Client: My target is an antibiotic biosynthesis monooxygenase family protein from Mycobacterium kansasii. The site is mostly helical, and my binder is a nanobody, numbered sequentially along its chain.

Target: MATLHIEHQISDIDTWLQAFSTFAPARKQAGVSETHVWQPDDDPHYVVIHLRFPTASAVSDFRTFLREHVWSTPEASPALVGTPTALVLNEVGHDSTT

Starting nanobody: QVQLVESGGGSVQAGGSLRLSCAASGNIANLLSVGWFRQGPGKEREGVASINRLRDRIYYTDSVKGRFTISQDNAKNTIYLQMNSLKPEDTAMYFCAGGFSFKDETLEESDFDYWGRGTQVTVSS

The two are predicted to dock like this:
């Protein structure tokens, strides 16, 4: 299991959510099992996304797809501002606190 | 969202040619795969030809190799299937498809996420 962490500025959350939804089939095809999207509570023009994948190679392929086919295309990323941060995350610890 | 609309179907005698077109309402340059499927009378739908943009490869089912050519024009947002040397067994409803498969070879229905309604091709003896 591996996680892709994405964050970047946006011009408008409603426009961003519509564009994000059009790529739900791509996330399904890549094997994404969990999708989480957040905003900082004091910044409505910023998004943080976590996508969980079955393998590191699936993360790498999907990040390449985003960079080469989505973020490079203004029509596919109409709310994107600036350059996204895209980190492949591996768990190095966890705490099961109840 | 991507909507796909096929055209160019019709009736033709064996040995003839047809060119199918698939107009997309969304930007097809974002799709990782585009292709053509067909369904003959009483048969399951089968892959005919596809372009895999992730791997920069073109695939054909064996029965059409050398006779059919898939191509695309991103400026016109259109996918084509040139069908030459047509045979009666090519008679089918032909469907345009697009998707986001990350697999190397993309000729299976599960590799595609968007489907047109189809155009009929009938090849008579």
């Amino acid at each position: 299991m591996a996680t892709l962490h994405i964050e970047h500025q946006i011009s408008d959350i409603d426009t961003w959510l519509q564009a994000f939804s059009t790529f739900a089939p791509a996330r399904k095809q890549a094997g994404v099992s969990e999708t989480h999207v957040w905003q900082p509570d004091d910044d409505p023009h910023y998004v943080v996304i976590h996508l969980r994948f079955p393998t590191a190679s699936a993360v790498s392929d999907f990040r390449t797809f985003l960079r080469e086919h989505v973020w490079s295309t203004p029509e596919a990323s109409p709310a994107l501002v600036g350059t996204p941060t895209a980190l492949v995350l591996n768990e190095v610890g966890h705490d099961s606190t109840t | 969202q991507v909507q796909l609309v096929e055209s160019g179907g019709g009736s033709v005698q064996a040995g003839g040619s047809l060119r199918l077109s698939c107009a997309a309402s969304g930007n097809i340059a974002n799709l990782l795969s585009v292709g053509w499927f067909r369904q003959g009378p009483g048969k399951e739908r089968e892959g005919v030809a596809s372009i895999n943009r992730l791997r920069d490869r073109i695939y054909y089912t064996d029965s059409v190799k050398g006779r059919f050519t898939i191509s695309q024009d991103n400026a016109k947002n259109t996918i084509y299937l040139q069908m030459n040397s047509l045979k009666p067994e090519d008679t089918a409803m032909y469907f345009c498809a697009g998707g986001f498969s990350f697999k190397d070879e993309t000729l299976e229905e599960s590799d595609f996420d968007y489907w047109g309604r189809g155009t009929q091709v009938t090849v008579s003896s």

Consultant: All structures and outcomes here are computed predictions, untested by experiment. Initially, the nanobody's CDR3 loop lays Phe100 against target Phe23, Pro25, Ala26, Gln29 and Phe65, and Phe102 against target Gln29, Ala30, Asp61, Phe62 and Phe65. Its Asp113 and the backbone of Ser110 hydrogen-bond to target Gln29. In CDR1, Asn30 meets target Phe23, and Leu32 meets target Phe65 and His69.

Client: What does Asn30→Lys + Phe100→Ala + Phe102→Glu + Ser110→Phe do to the nanobody?

Consultant: It is predicted to impair binding severely, leaving no reliable pose. Removing both rings from a largely nonpolar patch is a likely cause, though four things change together.

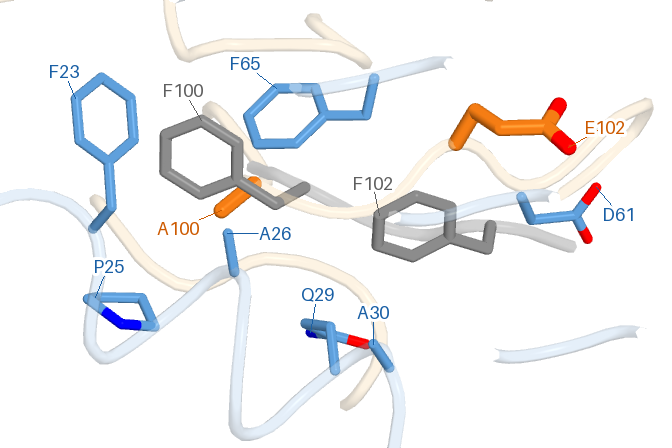
Phe102→Glu and Phe100→Ala overlaid on the earlier pose, with old side chains gray, new ones orange, and target residues, including Phe23 and Phe65, blue. Here and below, any dashes link polar atoms that lie close in one sampled model; some don't hold up in repeat predictions, and the text doesn't count them.

Client: And Ser33→Asn + Asp113→Glu?

Consultant: Computed binding goes up, making this the current lead. Residue 33 has no stable contact in either form. Glu113, one carbon longer, keeps aspartate's contacts with target Pro25 and Gln29, while Leu54 in CDR2 now reaches target Asp61. A small repositioning may explain the gain.

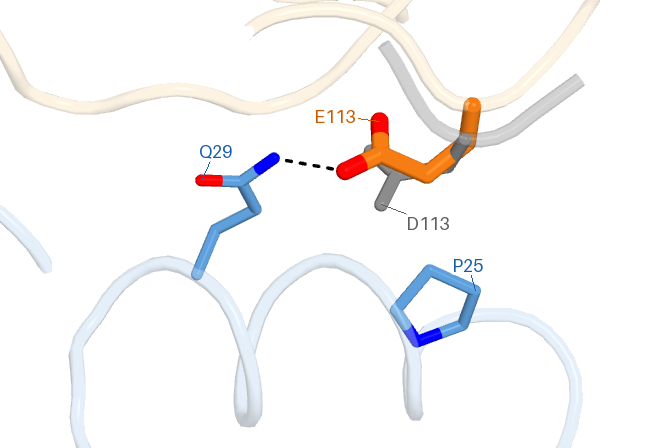
Asp113→Glu beside target Pro25 and Gln29.

Client: How about Leu32→Thr + Arg55→His on that lead?

Consultant: Computed binding goes down. The shorter Thr32 keeps target Phe65 but loses His69. Arg55 forms a salt bridge with target Asp61, which the mostly neutral histidine only grazes, and nanobody Leu54 trades target Asp61 for Phe65. Either substitution could be responsible.

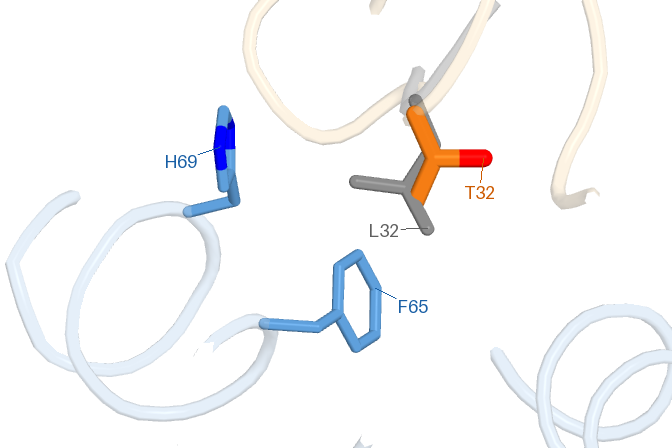
Leu32→Thr beside target Phe65 and His69.

Client: What about Arg53→Ala + Arg55→Lys?

Consultant: That mutant is predicted to impair binding. Lys55 preserves the salt bridge to target Asp61, and residue 53 only brushes target His69 before and after, so the contacts don't explain the decline.

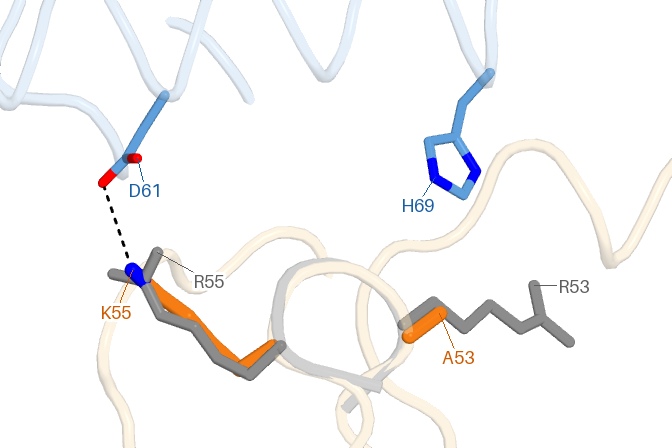
Arg55→Lys and Arg53→Ala with target Asp61 and His69.

Client: Asn30→Arg + Glu113→Asp?

Consultant: The pair is predicted to be damaging. Arg30 stays against target Phe23 and adds a hydrogen bond to the target's Glu75 backbone, while position 113 keeps its contacts. Returning to aspartate may undo the earlier gain, but no mutant isolates that change.

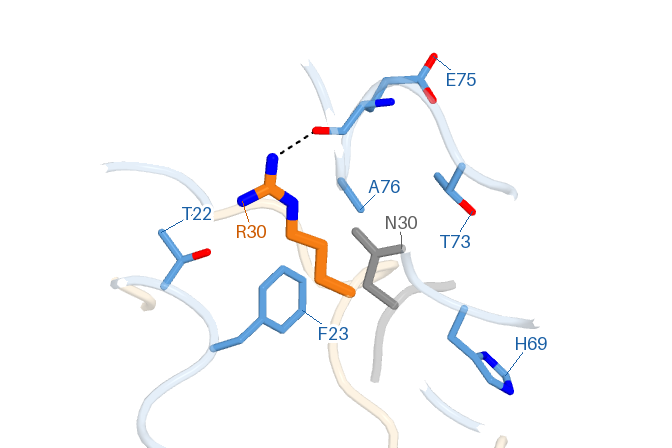
Asn30→Arg near target Phe23, His69 and Glu75.

Client: How does Ala29→Ser + Ser110→Ala + Asp111→Asn + Tyr114→Val fare?

Consultant: Computed binding falls, and the pose changes. Residue 29 still hydrogen-bonds with target His69 and gains Phe23. However, nanobody residue 110 loses its backbone hydrogen bond to target Gln29, and residues 111 and 114 lose their faint contacts. Those CDR3 losses may outweigh the gain.

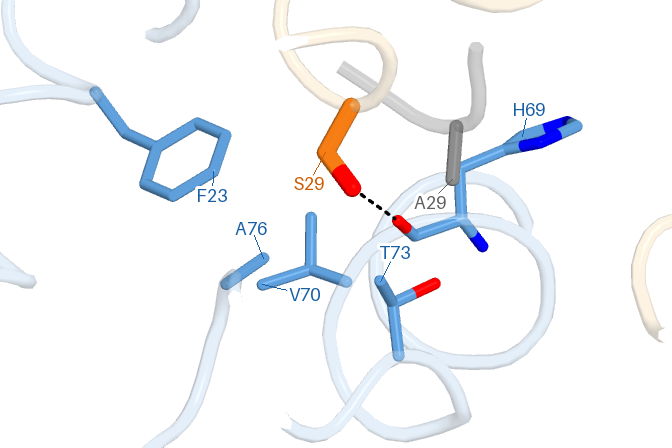
Ala29→Ser near target Phe23 and His69, with the old binder overlaid on the new pose.

Client: And Phe100→Arg + Ser101→Gly?

Consultant: Computed binding drops sharply, with no dependable pose. Arginine brings a charge where phenylalanine lies against target Phe23, Pro25 and Phe65, probably a poor match. Glycine may also loosen the loop.

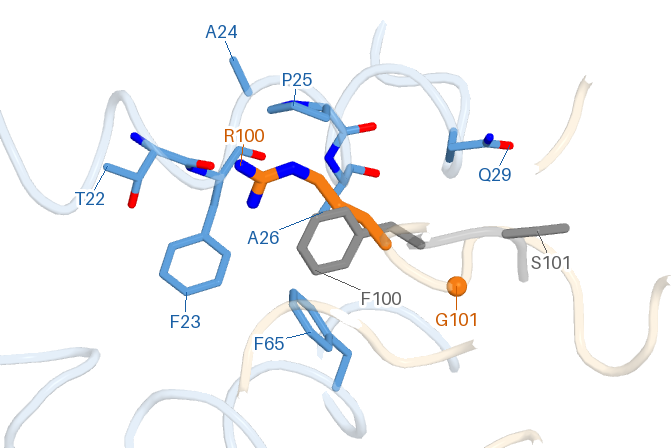
Phe100→Arg and Ser101→Gly overlaid on the earlier pose, near target Phe23, Pro25 and Gln29.

Client: What happens with Arg53→Lys + Glu113→Arg?

Consultant: It is predicted to be highly damaging, and the nanobody's placement becomes uncertain. The change at 53 is conservative and peripheral, so I suspect the charge reversal at 113, where glutamate hydrogen-bonds to target Gln29.

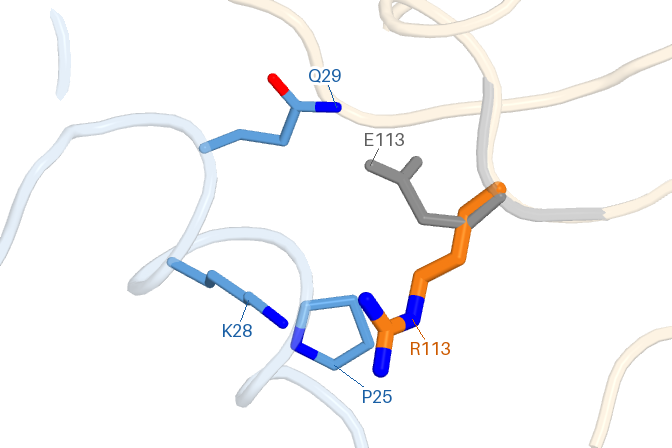
Glu113→Arg overlaid on the earlier pose, near target Pro25, Lys28 and Gln29.

Client: Leu54→Phe + Phe100→Tyr?

Consultant: This is predicted to improve binding and becomes the current lead. Phe54 keeps leucine's contacts with target Asp61 and Thr64 and adds Phe65. Tyr100 gives up target Gln29 but retains Phe23, Pro25, Ala26 and Phe65. Extra aromatic packing plausibly helps, although the two contributions can't be separated.

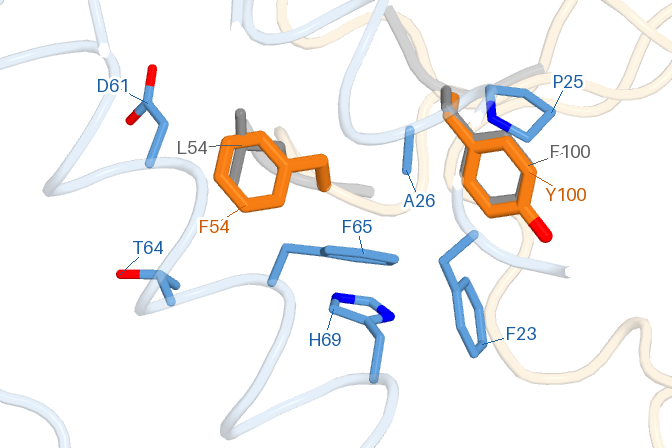
Phe100→Tyr and Leu54→Phe with target Phe23, Pro25, Thr64 and Phe65.

Client: How about Arg55→Lys + Tyr100→Phe + Phe102→Glu + Tyr114→Arg?

Consultant: Computed binding goes down steeply, and no clear pose emerges. Lys55 and Phe100 each appear in earlier designs that dock, which points toward the other substitutions. Glu102 is especially suspect, placing a negative charge by target Asp61, Phe62 and Phe65.

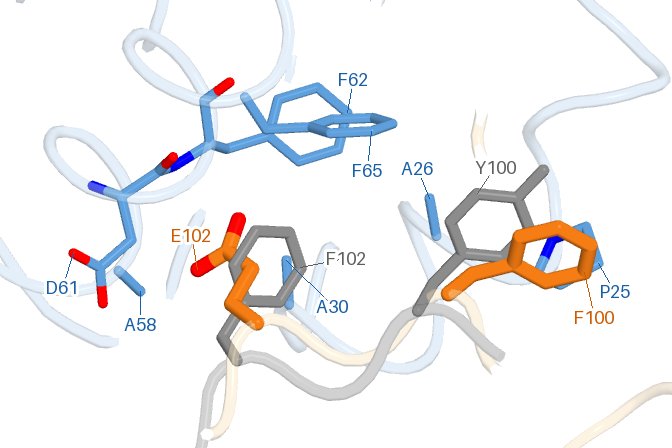
Phe102→Glu and Tyr100→Phe overlaid on the earlier pose, near target Asp61, Phe62 and Phe65.

Client: And Asn30→Phe + Leu32→Tyr + Ser101→Gly + Phe102→Asp?

Consultant: These are predicted to impair binding greatly, with no trustworthy pose. Again an acid replaces the ring at 102, consistent with a need for nonpolar packing there. The larger CDR1 side chains might also crowd target His69.

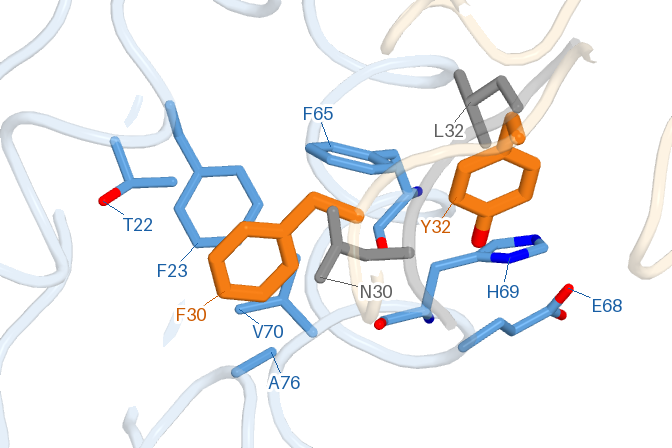
Asn30→Phe and Leu32→Tyr overlaid on the earlier pose, near target Phe23, Phe65 and His69.

Client: What does Asn30→His + Phe112→Asp do?

Consultant: It is predicted to be very damaging, leaving the pose unresolved. Histidine may fit poorly where Asn30 meets target Phe23 and His69. Phe112 hardly reaches target Gln29, but could be supporting its own loop in a way aspartate cannot.

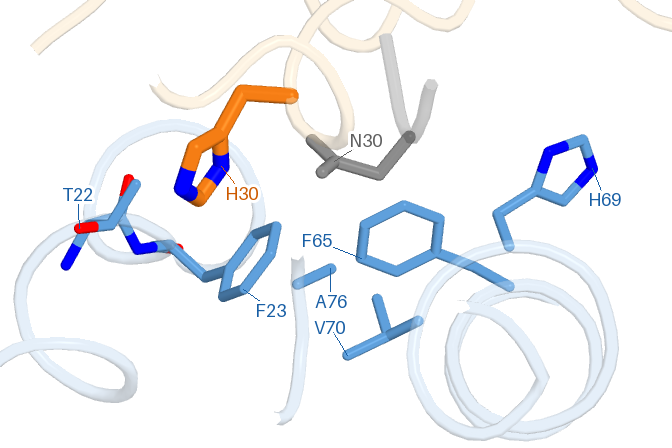
Asn30→His overlaid on the earlier pose, near target Phe23 and His69.

Client: Arg53→Ser + Glu113→Gln?

Consultant: Computed binding falls a long way. Ser53 loses arginine's light touch on target His69. Gln113 still rests against target Gln29 but loses the hydrogen bond and the Pro25 contact. Since glutamine matches glutamate in size, the charge may matter, though Ser53 could contribute.

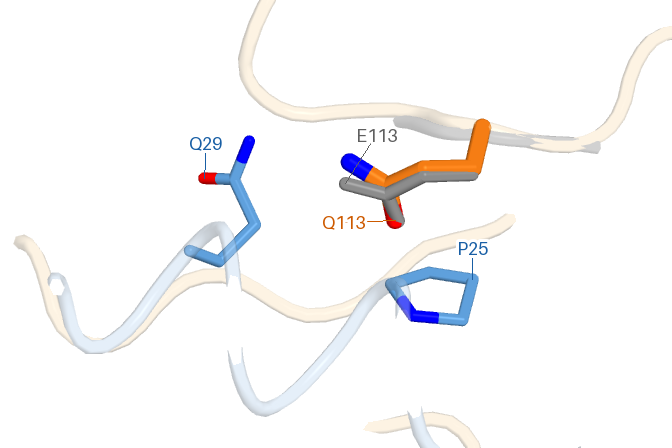
Glu113→Gln beside target Pro25 and Gln29.

Client: What about Asn30→Gly + Arg53→His + Asp56→Asn + Thr106→Val?

Consultant: The combination is predicted to be advantageous and becomes the current lead. Gly30 only skims target Phe23, Phe65, His69 and Ala76, but nanobody Asn27 now meets target Thr22, and Ala29 meets target Glu75 and Ala76. Dropping a side chain may let CDR1 settle closer. His53 remains marginal and residues 56 and 106 make no lasting contact, though indirect effects are possible.

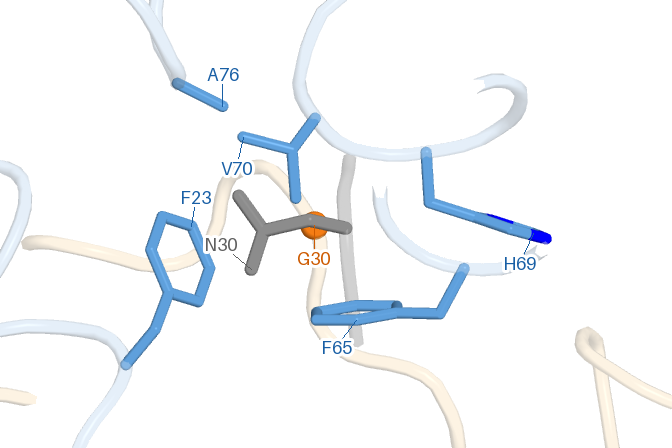
Asn30→Gly near target Phe23, Phe65, His69 and Ala76.

Client: And Phe54→Glu + Phe112→His?

Consultant: Computed binding plunges, without a credible pose. Glutamate replaces a ring lying against target Asp61, Thr64 and Phe65, probably sacrificing packing and repelling Asp61. Losing Phe112 may also hurt.

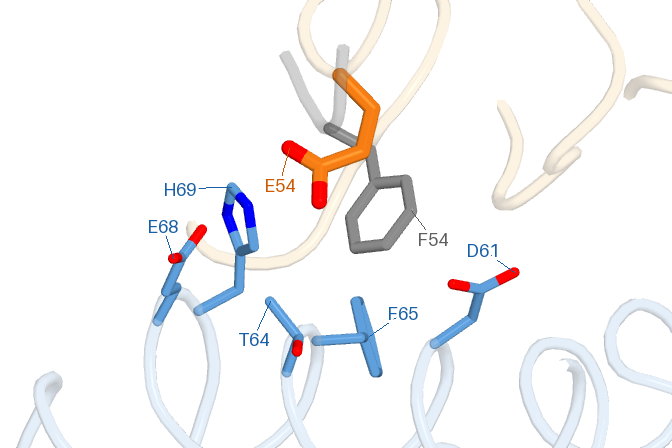
Phe54→Glu near target Asp61, Thr64 and Phe65.

Client: How does Ala29→Trp + Gly30→Asp + Tyr100→Arg + Phe112→Val fare?

Consultant: It is predicted to impair binding severely, with no reliable placement. Tryptophan may not fit where alanine meets target Glu75 and Ala76, and Arg100 again puts charge on a nonpolar patch. None of the four can be singled out.

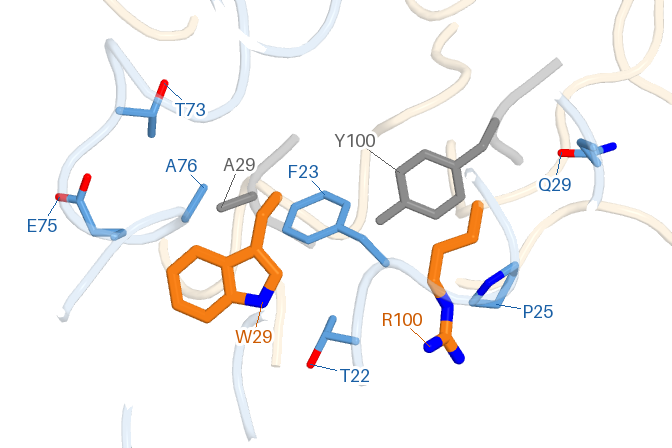
Ala29→Trp and Tyr100→Arg near target Phe23, Pro25, Glu75 and Ala76.

Client: Which design comes out best?

Consultant: The current lead, whose predicted binding is far better than the starting nanobody's, with a confidently modelled interface. It carries Asn30→Gly + Ser33→Asn + Arg53→His + Leu54→Phe + Asp56→Asn + Phe100→Tyr + Thr106→Val + Asp113→Glu.

Its sequence: QVQLVESGGGSVQAGGSLRLSCAASGNIAGLLNVGWFRQGPGKEREGVASINHFRNRIYYTDSVKGRFTISQDNAKNTIYLQMNSLKPEDTAMYFCAGGYSFKDEVLEESDFEYWGRGTQVTVSS

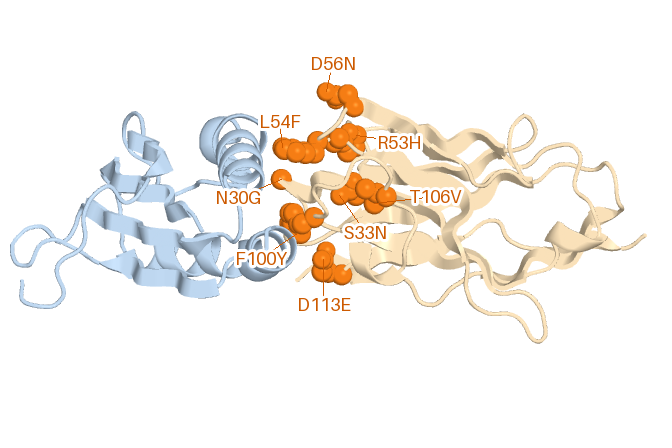
The final complex, with the target pale blue, the nanobody pale orange, and side chains that differ from the start as orange spheres.

Client: So what does this target want from a binder?

Consultant: The predictions favor aromatic rings at nanobody positions 54, 100 and 102, plus Leu32, gathered around target Phe65. Around that core, they favor Arg55 pairing with target Asp61, an acid at 113 (preferably glutamate) and the Ser110 backbone engaging target Gln29, and small residues at nanobody positions 29 and 30.

Every mutant combines substitutions, so these individual preferences are inferences. With that caveat, the predictions argue against charges at the three aromatic positions, bulky side chains at 29 and 30, removing the negative charge at 113, and replacing Phe112, despite its slight contact with the target.